Researcher: The target is the PqqA binding protein from Rhodopseudomonas palustris.

Target sequence: MAPRRISVSETCRPVLPRHARLKFDDTRQRWVILAPERVLAPDEIAVEILQLCDGACDVAAIIDALAAKYTADRAEIGRDVMAMLQDLADKGFLTEARETAP

Starting nanobody, numbered sequentially: QVQLVETGGGLVQPGGSLRLSCTASGFTFNFFSMNWVRQAPGKGLEWLSGISSKGGITSYADSVKGRFTISRDNAKNTLYLQMNSLQPDDTAVYFCARPKKPGFVDLSSGLAYWGQGTQVTVSS

In silico complex, binder last:
Amino acid sequence: MAPRRISVSETCRPVLPRHARLKFDDTRQRWVILAPERVLAPDEIAVEILQLCDGACDVAAIIDALAAKYTADRAEIGRDVMAMLQDLADKGFLTEARETAP
Amino acid sequence: QVQLVETGGGLVQPGGSLRLSCTASGFTFNFFSMNWVRQAPGKGLEWLSGISSKGGITSYADSVKGRFTISRDNAKNTLYLQMNSLQPDDTAVYFCARPKKPGFVDLSSGLAYWGQGTQVTVSS
Repeated sequence: MAPRRISVSETCRPVLPRHARLKFDDTRQRWVILAPERVLAPDEIAVEILQLCDGACDVAAIIDALAAKYTADRAEIGRDVMAMLQDLADKGFLTEARETAP
Repeated sequence: QVQLVETGGGLVQPGGSLRLSCTASGFTFNFFSMNWVRQAPGKGLEWLSGISSKGGITSYADSVKGRFTISRDNAKNTLYLQMNSLQPDDTAVYFCARPKKPGFVDLSSGLAYWGQGTQVTVSS
């Protein structure tokens, strides 16, 4: 049975897991997500959203920023952001940053 | 509700040109790659072209490369196909189509939402 993936919510603070990284592939002139066993080719919007996934911003803040940038309905853009992030999480390319209490 | 509406089809003489449009609603158009597909009479579906969410990556089937140009205007939620040097073999219903999920140009998940199509007829 595969390990459990996170369920994305607006309060999550998403980040790429340690085994995956977003890298610009100079040969193909496009961004890729690299992991030990596979490579994904994200769309330009996925790259933009993943660059906001720094472990410090929650999903609500990411949706708010994109809704303002694209002058878009927050509910509609939020559903699409959440769907993309959940798909990445299901594929093992997204996890949640843990808050470190002093 | 996802809607895709193609327009711009019609009758054209061999060697002619047409520009197809596809107006999208019910989803965040800026987040999805988009595609054109056609179906000639009595034939299966033929993928023609795809374009990434911001338009930076385009691809074409060999059958239309050099003659057709895909583009998009994200401010107008509209996808375009400029078709030049049309020949009788280009006669088909042309559909715009959207993948199931945003964020990837991966065709393995398939095209989930389609318009009603617009007829293009190339004939003398």

Modeller: All structures here are predicted, and the binding outcomes are computed from them rather than measured.

Researcher: Does binding survive asparagine in place of the binder's Phe27 and phenylalanine in place of Ser33?

Modeller: Yes, predicted binding is intact but no better, so the starting design remains the reference. Asn27 adds contact with target Ala72 and a hydrogen bond to target Glu76, while position 33 still only grazes target Asp43.

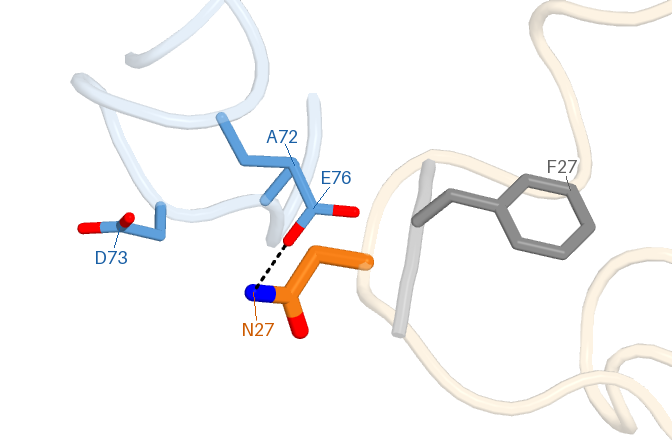
Asparagine in place of Phe27 near target Ala72, Asp73 and Glu76, with the old side chain gray, the new orange and target residues blue. Throughout, dashed lines are the polar contacts of just the one model drawn; some don't hold up in repeat predictions, and the text doesn't count them.

Researcher: Do asparagine in place of Ser52 and aspartate in place of Ile57 improve binding?

Modeller: No, predicted binding worsens. Position 52 loses its hydrogen bond to target Glu44, as do the backbones of binder Ser53 and Lys54. Asp57 hardly reaches target Arg30, where isoleucine packed. Either mutation could be responsible.

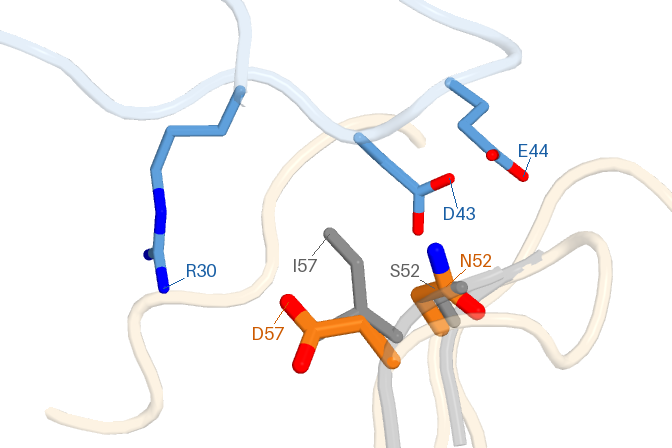
Asparagine in place of Ser52 and aspartate in place of Ile57, with target Arg30, Asp43 and Glu44.

Researcher: Does lysine in place of Thr28 raise affinity?

Modeller: No, predicted affinity is steady. Lysine trades threonine's contacts with target Ile77 and Asp80 for others with Tyr70, Ala72 and Glu76. Salt bridges shift elsewhere too, and gains may offset losses.

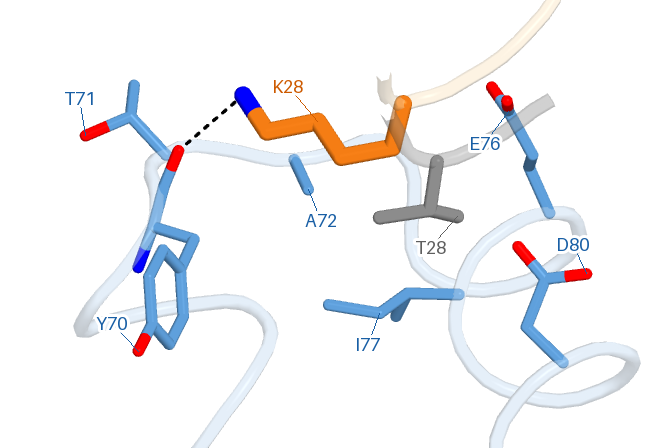
Lysine in place of Thr28, with target Tyr70, Ala72, Glu76 and Asp80.

Researcher: Does the variant with arginine in place of both Gly26 and Ser52 outperform the reference?

Modeller: No, it is predicted to underperform. Arg52 gives up the hydrogen bond to target Glu44 and approaches target Arg30, which probably repels it. Position 26 stays marginal, though its effect is not isolated.

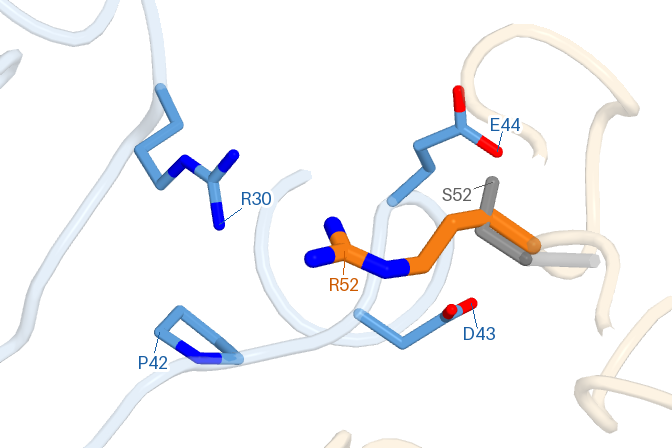
Arginine in place of Ser52, with target Arg30, Asp43 and Glu44.

Researcher: Would you expect aspartate in place of Thr28 and methionine in place of Phe31 to destabilise the complex?

Modeller: Yes, severe destabilisation is predicted, and neither residue can be placed reliably. Aspartate might repel target Asp80, and methionine may poorly replace a ring that rested against target Ile45, Tyr70 and Ile77.

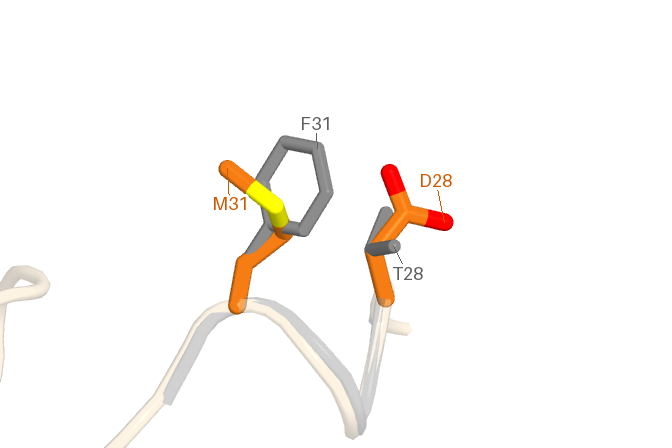
Aspartate in place of Thr28 and methionine in place of Phe31, with the old binder overlaid on the new pose.

Researcher: Does binding survive glutamate in place of Phe32 and tyrosine in place of Gly56?

Modeller: No, predicted binding weakens greatly. Phe32 lay against target Asp80, and Gly56's backbone bonded to target Glu44. The new arrangement is uncertain, so charge repulsion and crowding are only plausible explanations.

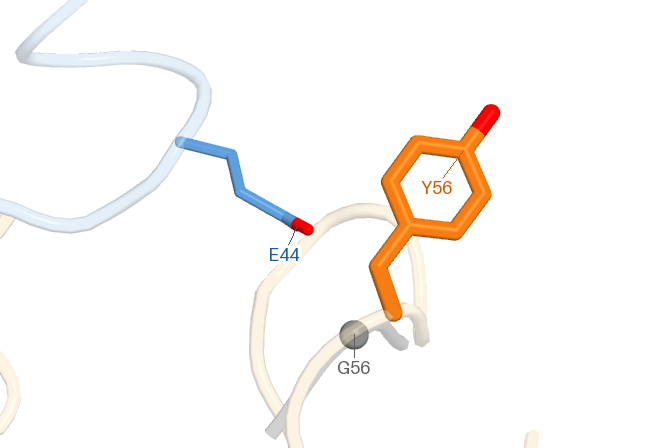
Tyrosine in place of Gly56, with target Glu44.

Researcher: Do isoleucine in place of Thr28 and methionine in place of Pro102 improve binding?

Modeller: Yes, predicted binding improves greatly, and this variant becomes the reference. Ile28 gives up hydrogen bonds to target Asp80 but extends its packing from target Ile77 to Ala72 and Glu76. Met102 keeps proline's contact with target Met84 and also reaches Ile45 and Asp80. Both probably bury more nonpolar surface, though their contributions cannot be separated.

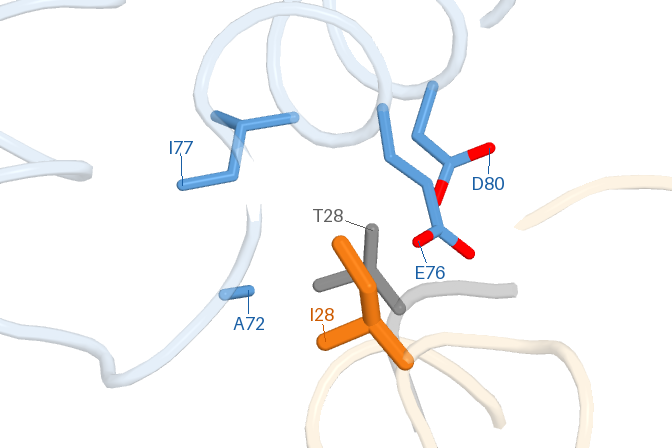
Isoleucine in place of Thr28, with target Ala72, Glu76, Ile77 and Asp80.

Researcher: Do threonine in place of Ser33 and leucine in place of Val105 raise affinity?

Modeller: Yes, predicted affinity improves, and both join the reference. The old residues only brushed the target. Both new ones sit against target Asp43, and Leu105 adds packing and a backbone hydrogen bond with target Ala41. Slightly larger side chains may close small gaps.

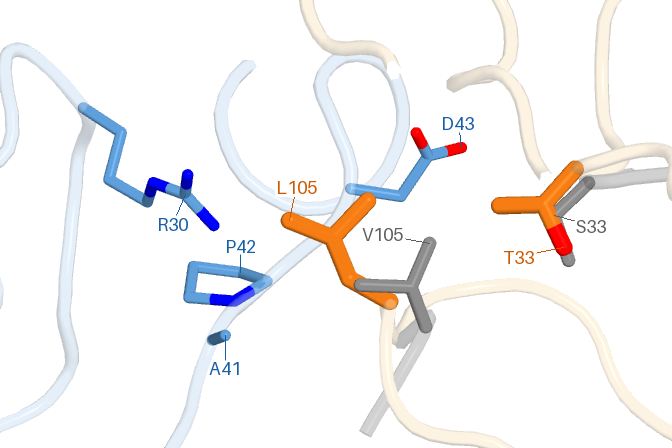
Threonine in place of Ser33 and leucine in place of Val105, with target Ala41, Pro42 and Asp43.

Researcher: Does the variant with threonine in place of Lys101 and glycine in place of Ser108 outperform the reference?

Modeller: No, predicted performance is on par. Thr101 exchanges a salt bridge with target Asp87 for contact with Ala83, suggesting the bridge is dispensable. Position 108 makes no lasting contact either way.

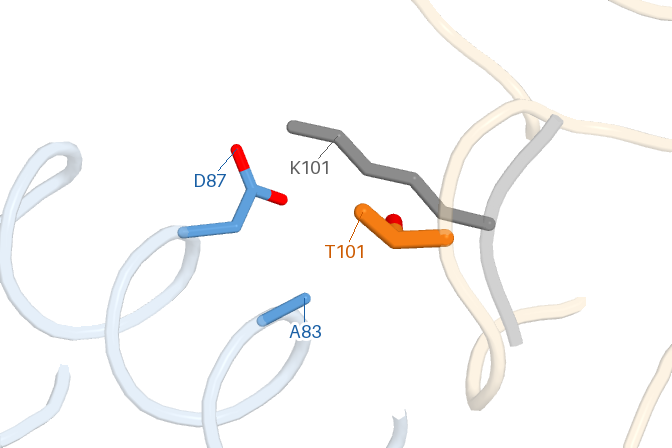
Threonine in place of Lys101, with target Ala83 and Asp87.

Researcher: Would you expect asparagine in place of Gly55 to destabilise the complex?

Modeller: No, predicted stability stays about the same. Glycine's backbone hydrogen bond to target Glu44 disappears, perhaps tolerably because neighbouring binder residues still hold that glutamate.

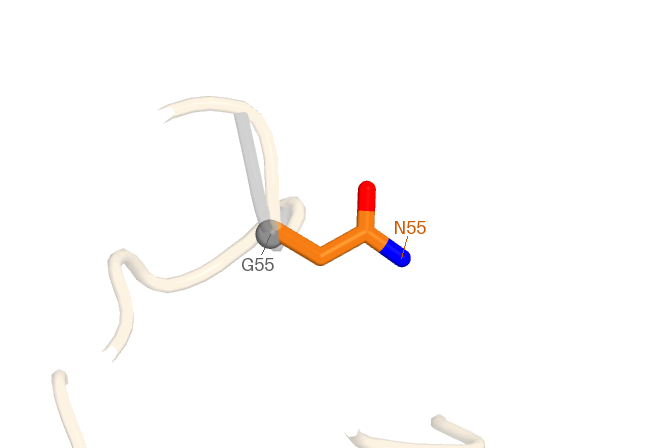
Asparagine in place of Gly55.

Researcher: Does binding survive alanine in place of Phe31 and isoleucine in place of Phe104 intact?

Modeller: No, predicted binding weakens. Ala31 loses the ring's packing against target Ile45, Tyr70, Ile77 and Asp80. Ile104 keeps target Pro42 and Leu88 while trading Leu40 for Ala41. Position 31 seems the likelier cause, but it is not isolated.

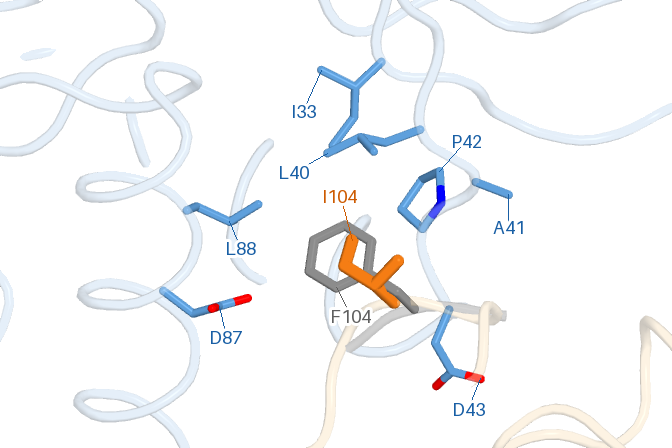
Isoleucine in place of Phe104, with target Leu40, Ala41, Pro42 and Leu88.

Researcher: Do arginine in place of Ser53 and histidine in place of Lys54 improve binding?

Modeller: No, predicted binding is far worse, with no dependable placement for either residue. The originals formed hydrogen bonds with target Asp43, Glu44 and Ile45, plus a salt bridge with Glu48. Arginine may be too bulky, and mostly neutral histidine may lose the bridge.

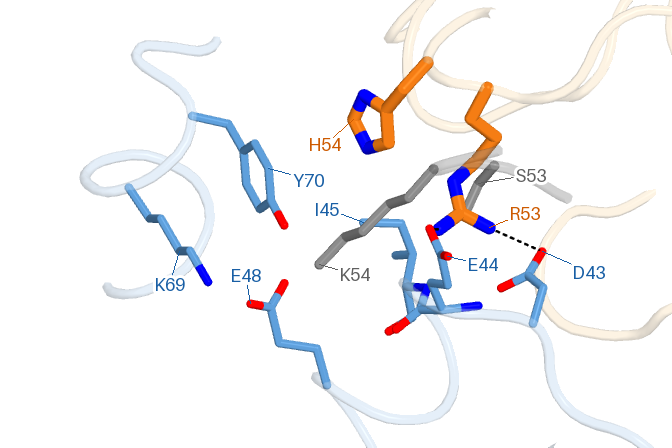
Arginine in place of Ser53 and histidine in place of Lys54, with target Asp43, Glu44, Ile45 and Glu48.

Researcher: Do leucine in place of Phe31 and serine in place of Thr33 raise affinity?

Modeller: No, predicted affinity drops. Leu31 retains target Ile45, Tyr70 and Ile77 but misses Asp80, while Ser33 only skims target Asp43. Either smaller side chain could loosen the fit.

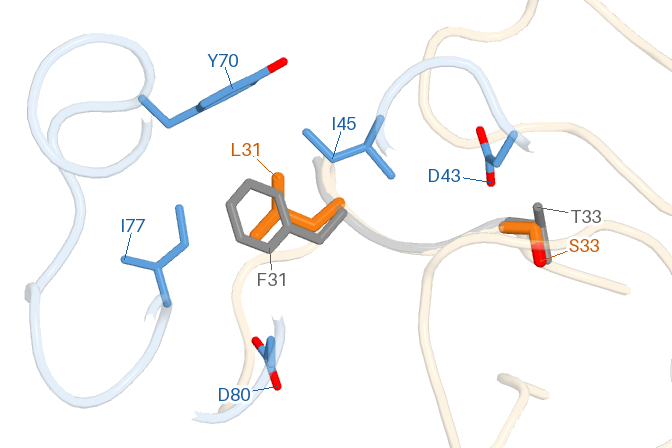
Leucine in place of Phe31 and serine in place of Thr33, with target Asp43, Ile45, Tyr70, Ile77 and Asp80.

Researcher: Does the variant with phenylalanine in place of Leu107 outperform the reference?

Modeller: Yes, it is predicted to bind better and becomes the reference. Neither side chain touches the target consistently. Binder Leu105 gains contact with target Pro42, hinting at an indirect effect, but the contacts offer no firm explanation.

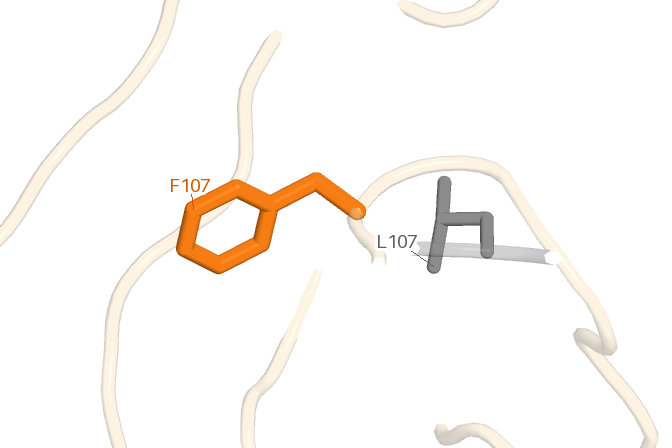
Phenylalanine in place of Leu107, with the old binder overlaid on the new pose.

Researcher: Which design is best overall?

Modeller: The one carrying Ile28, Thr33, Met102, Leu105 and Phe107, which is predicted to bind far better than the starting design, with a confidently modelled interface.

Final sequence: QVQLVETGGGLVQPGGSLRLSCTASGFIFNFFTMNWVRQAPGKGLEWLSGISSKGGITSYADSVKGRFTISRDNAKNTLYLQMNSLQPDDTAVYFCARPKKMGFLDFSSGLAYWGQGTQVTVSS

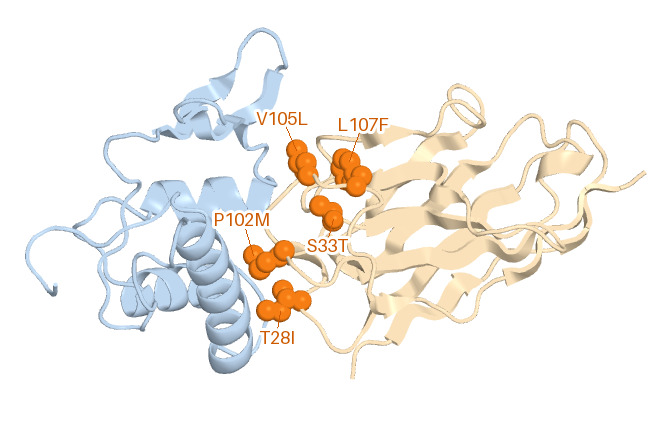
The final complex, with the target pale blue, the binder pale orange and the mutated side chains as orange spheres.

Researcher: What does this target want from a binder?

Modeller: The predictions favor hydrophobic side chains against the target's helices: binder Ile28, Phe31 and Met102 together cover target Ile45, Tyr70, Ile77 and Met84. Along target residues 40 to 43, they favor close packing from binder Thr33, Phe104 and Leu105, perhaps helped indirectly by Phe107. They also favor keeping the binder's small Ser52, Ser53 and Gly56 for hydrogen bonds around target Asp43 and Glu44, with positive Lys54 facing target Glu48.

In the binder, they argue against shrinking position 31, placing acids at 28 or 32, and crowding 52, 53 or 56, although each warning rests on paired mutations.